Researcher: The target is an HMA domain-containing protein from Pseudomonadota, possibly just one domain of it.

Target sequence: MIFFIIGALPNAIAWAQESTTTVIQVDGLSCPFCTYGLEKQLKKVVGVGSVSIDMKEGKATITMQQSVDDSVLRQAVEKAGFTARNISHR

Starting nanobody: QVQLVESGGGLAKPGGSLRLSCVATGTSSRFLLAGWYRQAPGKDRELVAEIFINGNANYADSVKGRFTISRDDAKNAVYLQMSDLKSEDTAVYYCNIDLPPEPGYYPSAEEYWGQGTRVTVSS

Structure prediction before any mutation:
Amino acid sequence: MIFFIIGALPNAIAWAQESTTTVIQVDGLSCPFCTYGLEKQLKKVVGVGSVSIDMKEGKATITMQQSVDDSVLRQAVEKAGFTARNISHR
Amino acid sequence: QVQLVESGGGLAKPGGSLRLSCVATGTSSRFLLAGWYRQAPGKDRELVAEIFINGNANYADSVKGRFTISRDDAKNAVYLQMSDLKSEDTAVYYCNIDLPPEPGYYPSAEEYWGQGTRVTVSS
């Protein structure tokens, strides 16, 4: 009986990669060393995959592997000593 | 090699004060993040206070208004001023420091822990 090997592969592979991009406008990004704290706080949030910080544009771009309430993201930014102005999901 | 030297623990009465110190040796890098954790017998380790390189500090609700974290980058030190001590503050206190792997390199960090210093608050 070899029936269960075939059923697992196509379905699991076809839908394994789903993520969304969230962009957070962040006030107070003026120090390269300070971005470490922002990245660390955002990465602690369950469902956040990667974090990229653009100091020139004042943006944190994160990949979301599951839905996260905007208030949780704002709190993470505030704990790092910054203010979240706008949160956009793409 | 980086080592953390903790001091300032000991016995205090309720309402008293202690100042914990943690000094990093073997590095010239500034702390990207420094903090104090505590663990009471039979309990999980909890964050007490942390301070980022930009000077922003966060505190556990149970210590707000009583404890103050500070840092002195010239001395590679982080401090915890504990005031209005309560019996529930009795625990082993651990210094925790994030350092870049080399001076001037901030995108990643290595985490270091002190050996712990005991604080006992009893009448």

Modeller: Every structure and outcome here is a computed prediction, with no laboratory measurement behind it.

Researcher: Numbering each chain sequentially, the first step edits the binder with N58->Q/D98->W. What do those residues touch?

Modeller: N58, in CDR2, lies against target K79 and hydrogen bonds to its backbone. D98, in CDR3, rests on target Y36, hydrogen bonds to it and forms a salt bridge with K40. The modelled interaction gets weaker, and the variant has no reliable pose. Tryptophan cannot form that salt bridge and glutamine may overshoot the backbone, so either edit could be responsible.

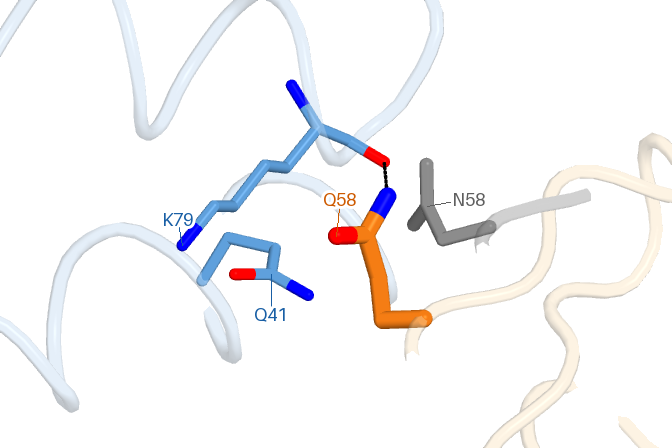
N58->Q beside target Q41 and K79, with the old side chain gray, the new one orange and target residues blue. In every panel, a dashed line is a polar contact in that particular model; the text follows the consensus of the predictions, so the two can differ.

Researcher: What about N58->Y alone, at the same contact with target K79?

Modeller: That also weakens the modelled interaction, leaving the binder's placement uncertain. A large ring probably cannot reproduce the hydrogen bond made by asparagine's short amide. The starting design remains the parent, the one each step builds on and is compared with.

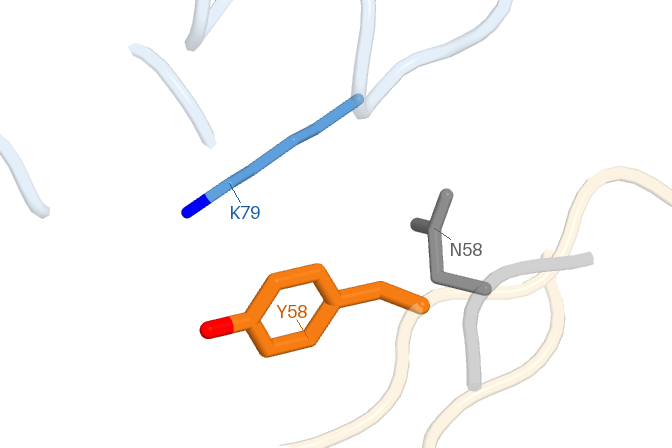
N58->Y next to target K79.

Researcher: And L33->G/I53->M?

Modeller: Binder L33, in CDR1, leans on target K40, while I53, in CDR2, sits against target F33 and C34. The modelled interaction comes out weaker, with no dependable pose. Glycine removes a side chain and methionine replaces a branched shape with a flexible one. Either could loosen the fit.

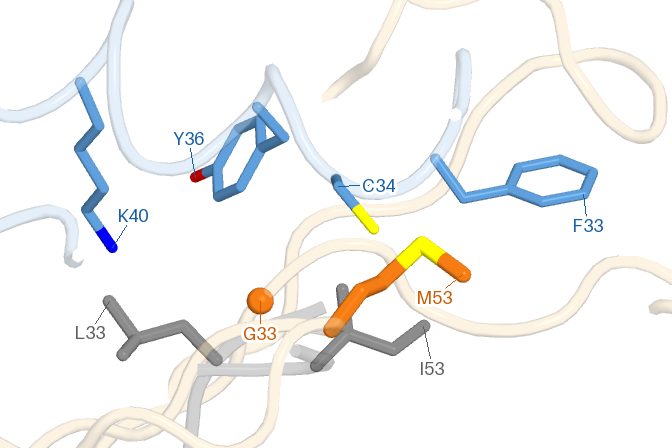
L33->G/I53->M among target F33, C34, Y36 and K40.

Researcher: What does S108->E do in CDR3?

Modeller: S108 has no lasting contact with the target, and the modelled interaction stays about the same. The glutamate finds no steady partner either, which may explain the indifference. The edit is not kept.

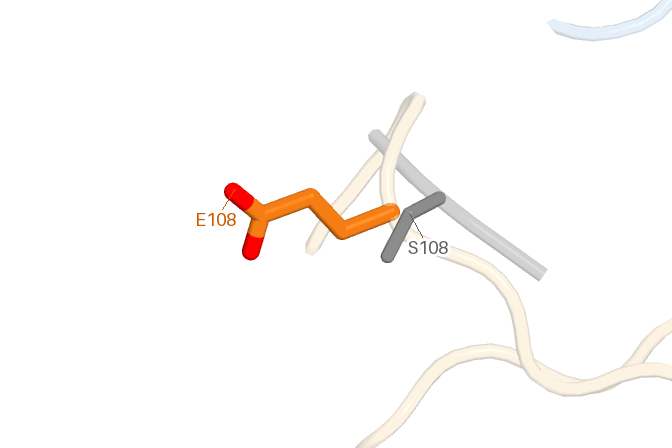
S108->E, with no target residue near enough to draw.

Researcher: Suppose it comes with its neighbour, as P107->R/S108->E.

Modeller: Neither original residue holds on to the target. The modelled interaction gets stronger, and this becomes the parent. Neither new residue makes a steady contact, so the contacts don't explain the gain. Since E108 alone changes little, R107 seems to matter, by itself or with E108, perhaps because losing proline lets the loop settle differently.

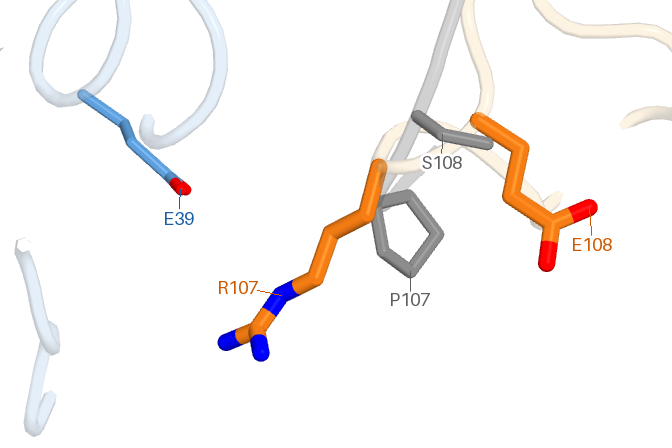
P107->R/S108->E with target E39.

Researcher: From that parent, how does N54->W/N58->Y fare?

Modeller: Binder N54, in CDR2, touches target C34 and hydrogen bonds to the backbone of A80, while N58 bonds to the backbone of K79. The modelled interaction is much weaker, and no convincing pose emerges. Bulky rings probably suit these close backbone contacts poorly. Y58 is already unfavorable alone, so the share due to W54 is unclear.

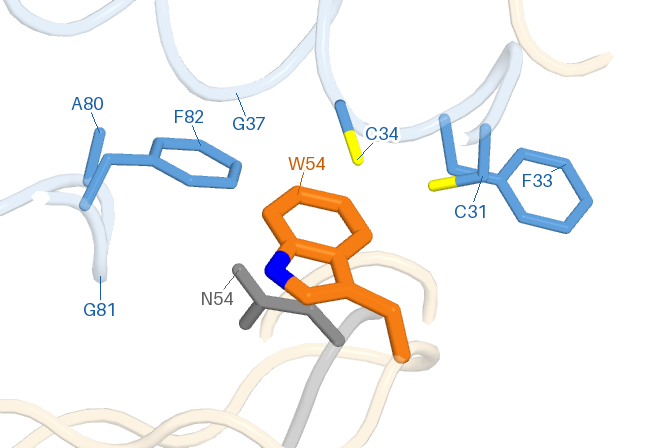
N54->W amid target residues including C34, A80 and G81.

Researcher: What happens with Y106->L/A109->L in CDR3?

Modeller: Binder Y106 lies against target P32 and F33, and A109 against target Y36. This pair greatly weakens the modelled interaction and leaves the pose unresolved. Leucine may lack the flat face needed at 106, or be too large for the space at 109.

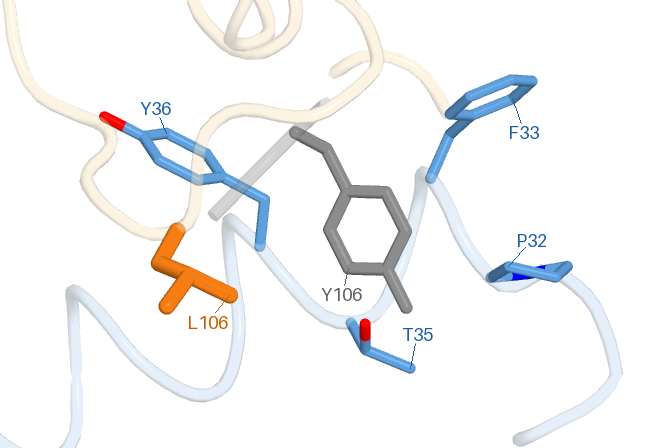
Y106->L, laid onto the earlier design's pose, with target P32, F33, T35 and Y36.

Researcher: And L32->W/N56->K?

Modeller: Binder L32, in CDR1, nestles against target F33 and Y36. N56, in CDR2, touches target G81 and hydrogen bonds to the backbone of K79. Here the modelled interaction gets far weaker, without a trustworthy pose. Tryptophan could crowd the two rings, while lysine gives up the amide and brings positive charge near K79.

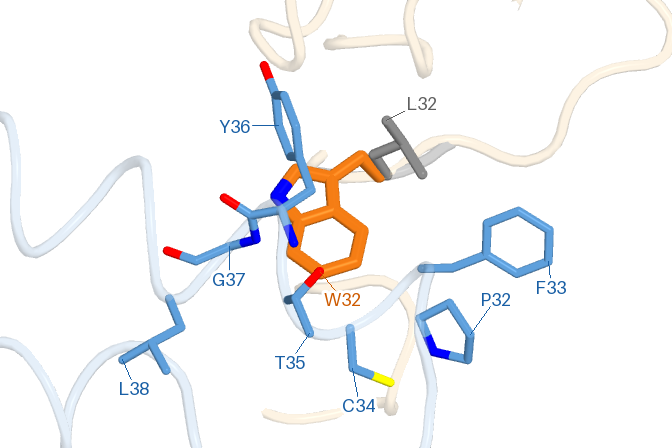
L32->W, laid onto the earlier design's pose, near target F33 and Y36.

Researcher: What if only L32->Y is made, against those same target rings?

Modeller: The modelled interaction weakens sharply, and the binder cannot be placed with confidence. This time position 32 alone is responsible. Aromatic neighbours can favor another ring, but this space appears to fit leucine's compact, nonpolar shape better.

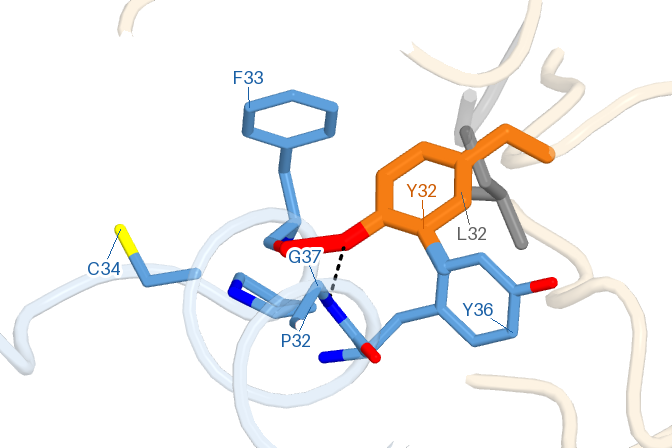
L32->Y with target residues including F33 and Y36.

Researcher: How about I53->V/D98->A?

Modeller: I53 covers target F33 and C34, and D98 links to target Y36 and K40. The result is a much weaker modelled interaction and no settled pose. Valine trims a nonpolar contact, and alanine can make neither of aspartate's polar bonds. This step cannot separate the two costs.

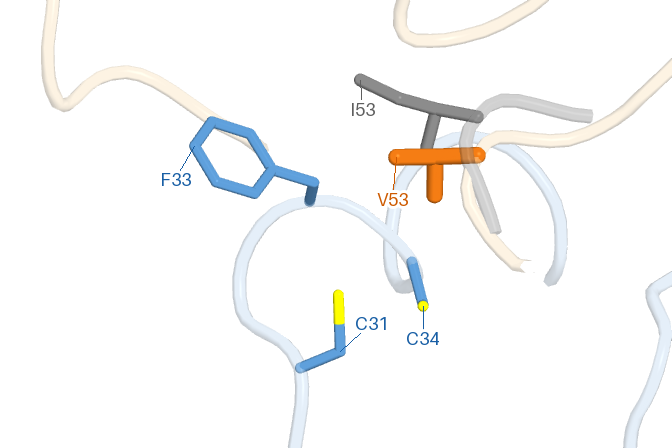
I53->V near target C31, F33 and C34.

Researcher: What comes of Y105->G/E110->Y?

Modeller: Both are CDR3 residues without a steady hold on the target. With this pair the modelled interaction gets stronger, and both edits pass into the parent. G105 just grazes target F33 and Y110 has no lasting contact, which is too little to explain the result. Glycine might let the loop bend more easily beside binder Y106, but neither edit can be credited separately.

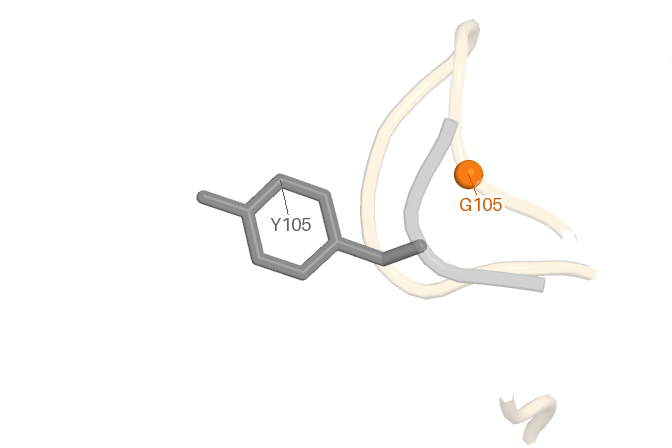
Y105->G, with no target residue close enough to show.

Researcher: On that parent, what does D98->M/Y106->R do?

Modeller: D98 engages target Y36 and K40, and Y106 rests on target P32 and F33. The modelled interaction becomes far weaker, and the pose is uncertain. Methionine removes the charge that pairs with K40, while arginine puts a charge against a nonpolar patch. Both are plausible causes.

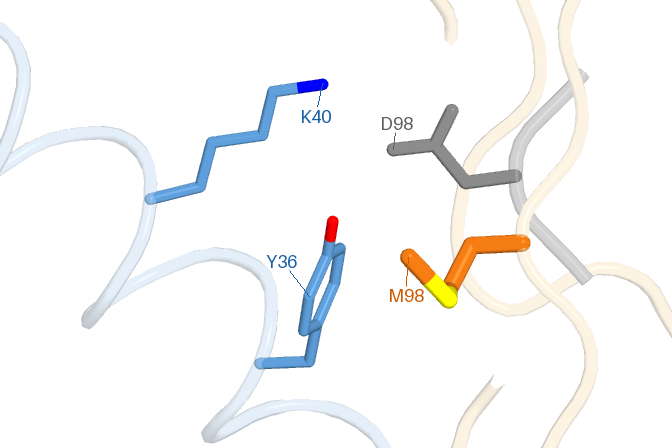
D98->M facing target Y36 and K40.

Researcher: And N58->Q/Y106->H?

Modeller: N58 holds the backbone of target K79, and Y106 covers target P32 and F33. Again the modelled interaction is much weaker, with no reliable placement. Although the edits keep an amide and a ring, glutamine is longer and histidine smaller and more polar. Chemical resemblance seems insufficient in at least one of these positions.

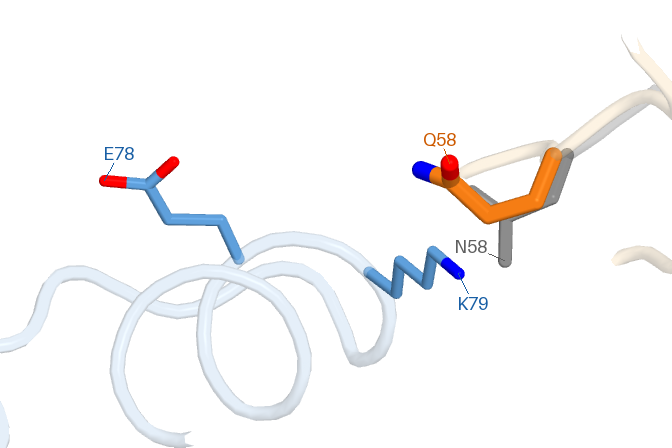
N58->Q beside target E78 and K79.

Researcher: What about I53->V by itself, where isoleucine meets target F33 and C34?

Modeller: The modelled interaction gets weaker. Valine still touches both residues, but with one carbon fewer it probably fills the space less well. The loss is milder than with I53->V/D98->A, which hints that D98 matters there, though the parents differ.

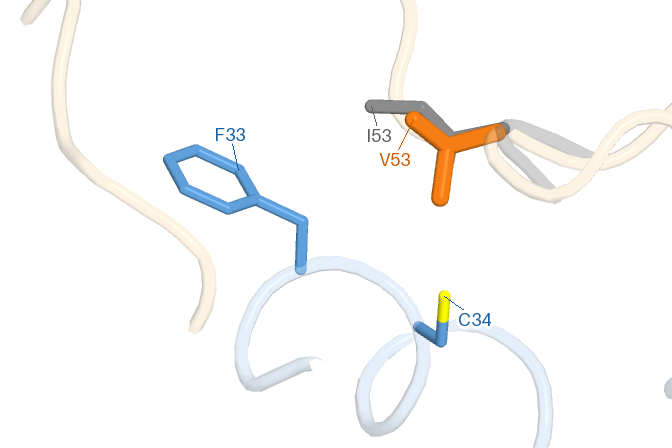
I53->V against target F33 and C34.

Researcher: How does R30->S/L32->M turn out in CDR1?

Modeller: Binder R30 only brushes target F33, while L32 sits against F33 and Y36. A large weakening of the modelled interaction follows, and no clear pose remains. Given the result for L32->Y, I suspect the loss of leucine's shape, but a contribution from S30 cannot be excluded.

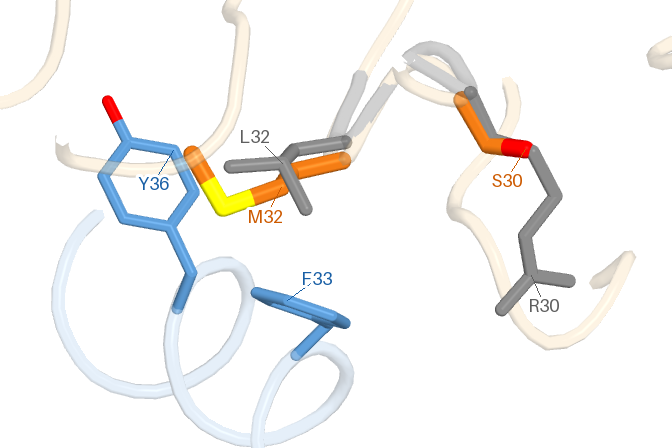
R30->S/L32->M with target F33 and Y36.

Researcher: And E50->D/P103->A?

Modeller: Binder E50, in CDR2, hydrogen bonds to target Q41, whereas P103, in CDR3, has no regular partner. The modelled interaction is weaker than the parent's. Neither new residue keeps a steady contact, so aspartate may be too short to reach Q41. Removing the proline could also disturb CDR3.

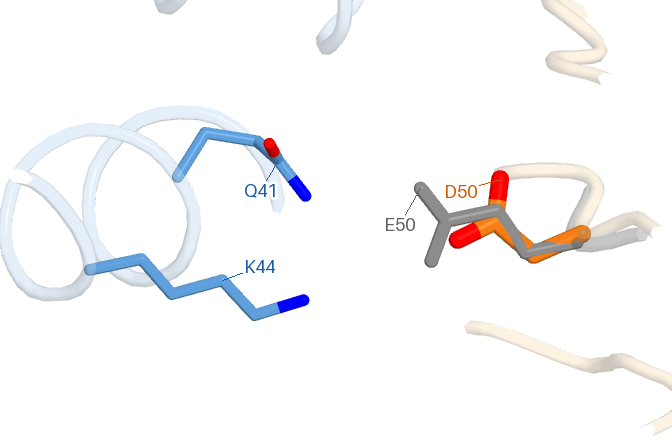
E50->D near target Q41 and K44.

Researcher: What does L33->I do, where the binder's leucine leans on target K40?

Modeller: It makes the modelled interaction stronger and is carried into the parent. Isoleucine lies against target Y36 and G37 instead. It is the same size as leucine but branches nearer the backbone, which probably helps it fit the helix surface that glycine leaves open.

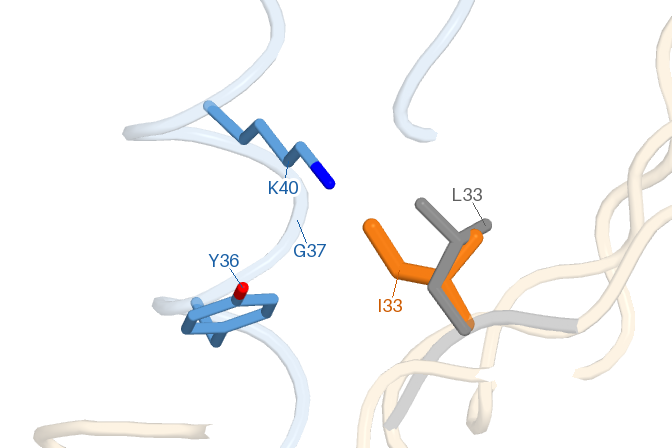
L33->I with target Y36, G37 and K40.

Researcher: From there, what about D98->T, at the contact with target Y36 and K40?

Modeller: The modelled interaction gets far weaker, with no credible pose. Threonine can hydrogen bond but cannot form a salt bridge. As a lone edit, it shows that the prediction depends on this aspartate, probably for its charge, its geometry or both.

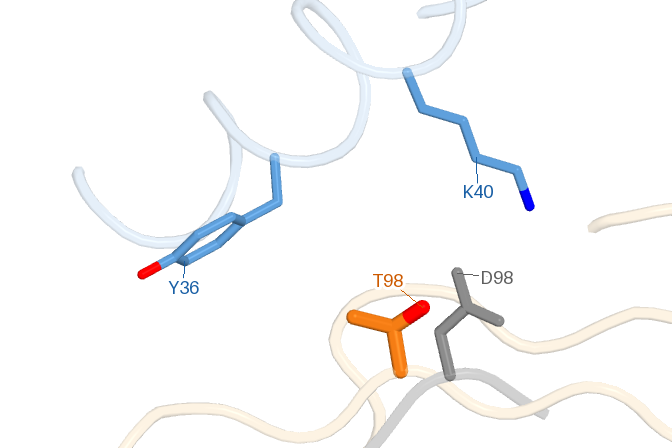
D98->T beside target Y36 and K40.

Researcher: And L32->Y/D98->E?

Modeller: L32 meets target F33 and Y36, and D98 bridges target Y36 and K40. Together the edits leave the modelled interaction much weaker and the pose undetermined. Glutamate keeps the charge with a longer reach, but Y32 alone is already very costly, so this says little about whether E98 could serve.

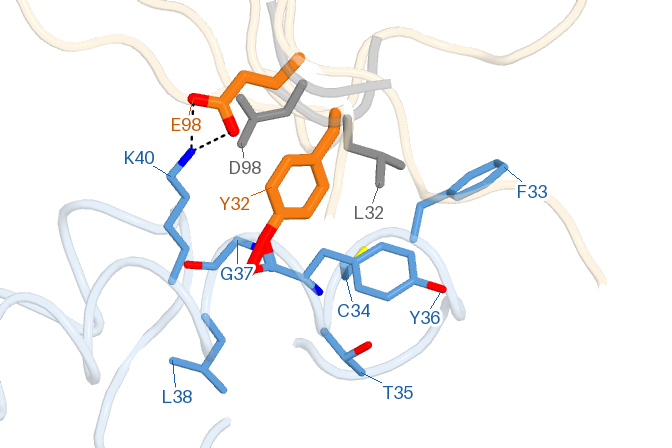
L32->Y/D98->E with target residues including F33, Y36 and K40.

Researcher: Which design comes out best overall?

Modeller: The one carrying L33->I/Y105->G/P107->R/S108->E/E110->Y. Its modelled interaction is far stronger than the starting design's, and its predicted interface is moderately confident.

Final sequence: QVQLVESGGGLAKPGGSLRLSCVATGTSSRFLIAGWYRQAPGKDRELVAEIFINGNANYADSVKGRFTISRDDAKNAVYLQMSDLKSEDTAVYYCNIDLPPEPGGYREAYEYWGQGTRVTVSS

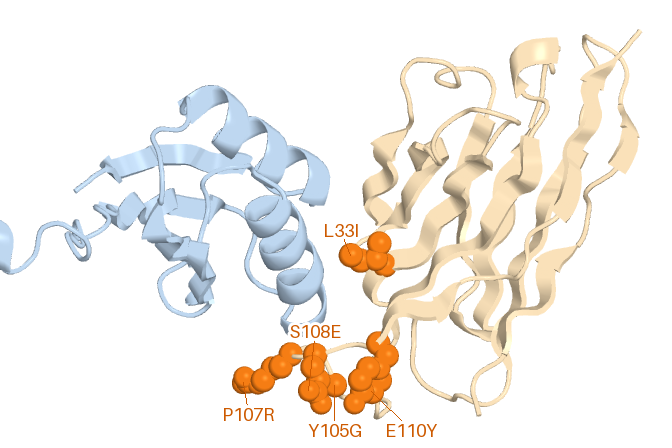
The final complex, with the target pale blue, the binder pale orange and side chains that differ from the start as orange spheres.

Researcher: What does this target want from a binder?

Modeller: The predictions favor closely fitted nonpolar side chains along the target's helical surface from P32 to G37. That means leucine at binder 32 against target F33 and Y36, isoleucine at 33 against Y36 and G37, and isoleucine at 53 against F33 and C34. Binder Y106 and A109 also cover this patch, though they are only edited in pairs, and the unedited F52 meets target G37, Q41 and A80.

They also favor short polar side chains: aspartate at binder 98 for target Y36 and K40, and asparagines at 54, 56 and 58 for the backbone of target K79 and A80. Among these, single edits support only D98 and N58.

The things to avoid are rings at binder 32 or 58, a smaller side chain at 53 and loss of the aspartate at 98. The predictions leave more room at CDR3 positions with little direct contact, and at 33, where a change of branching alone improves the modelled interaction.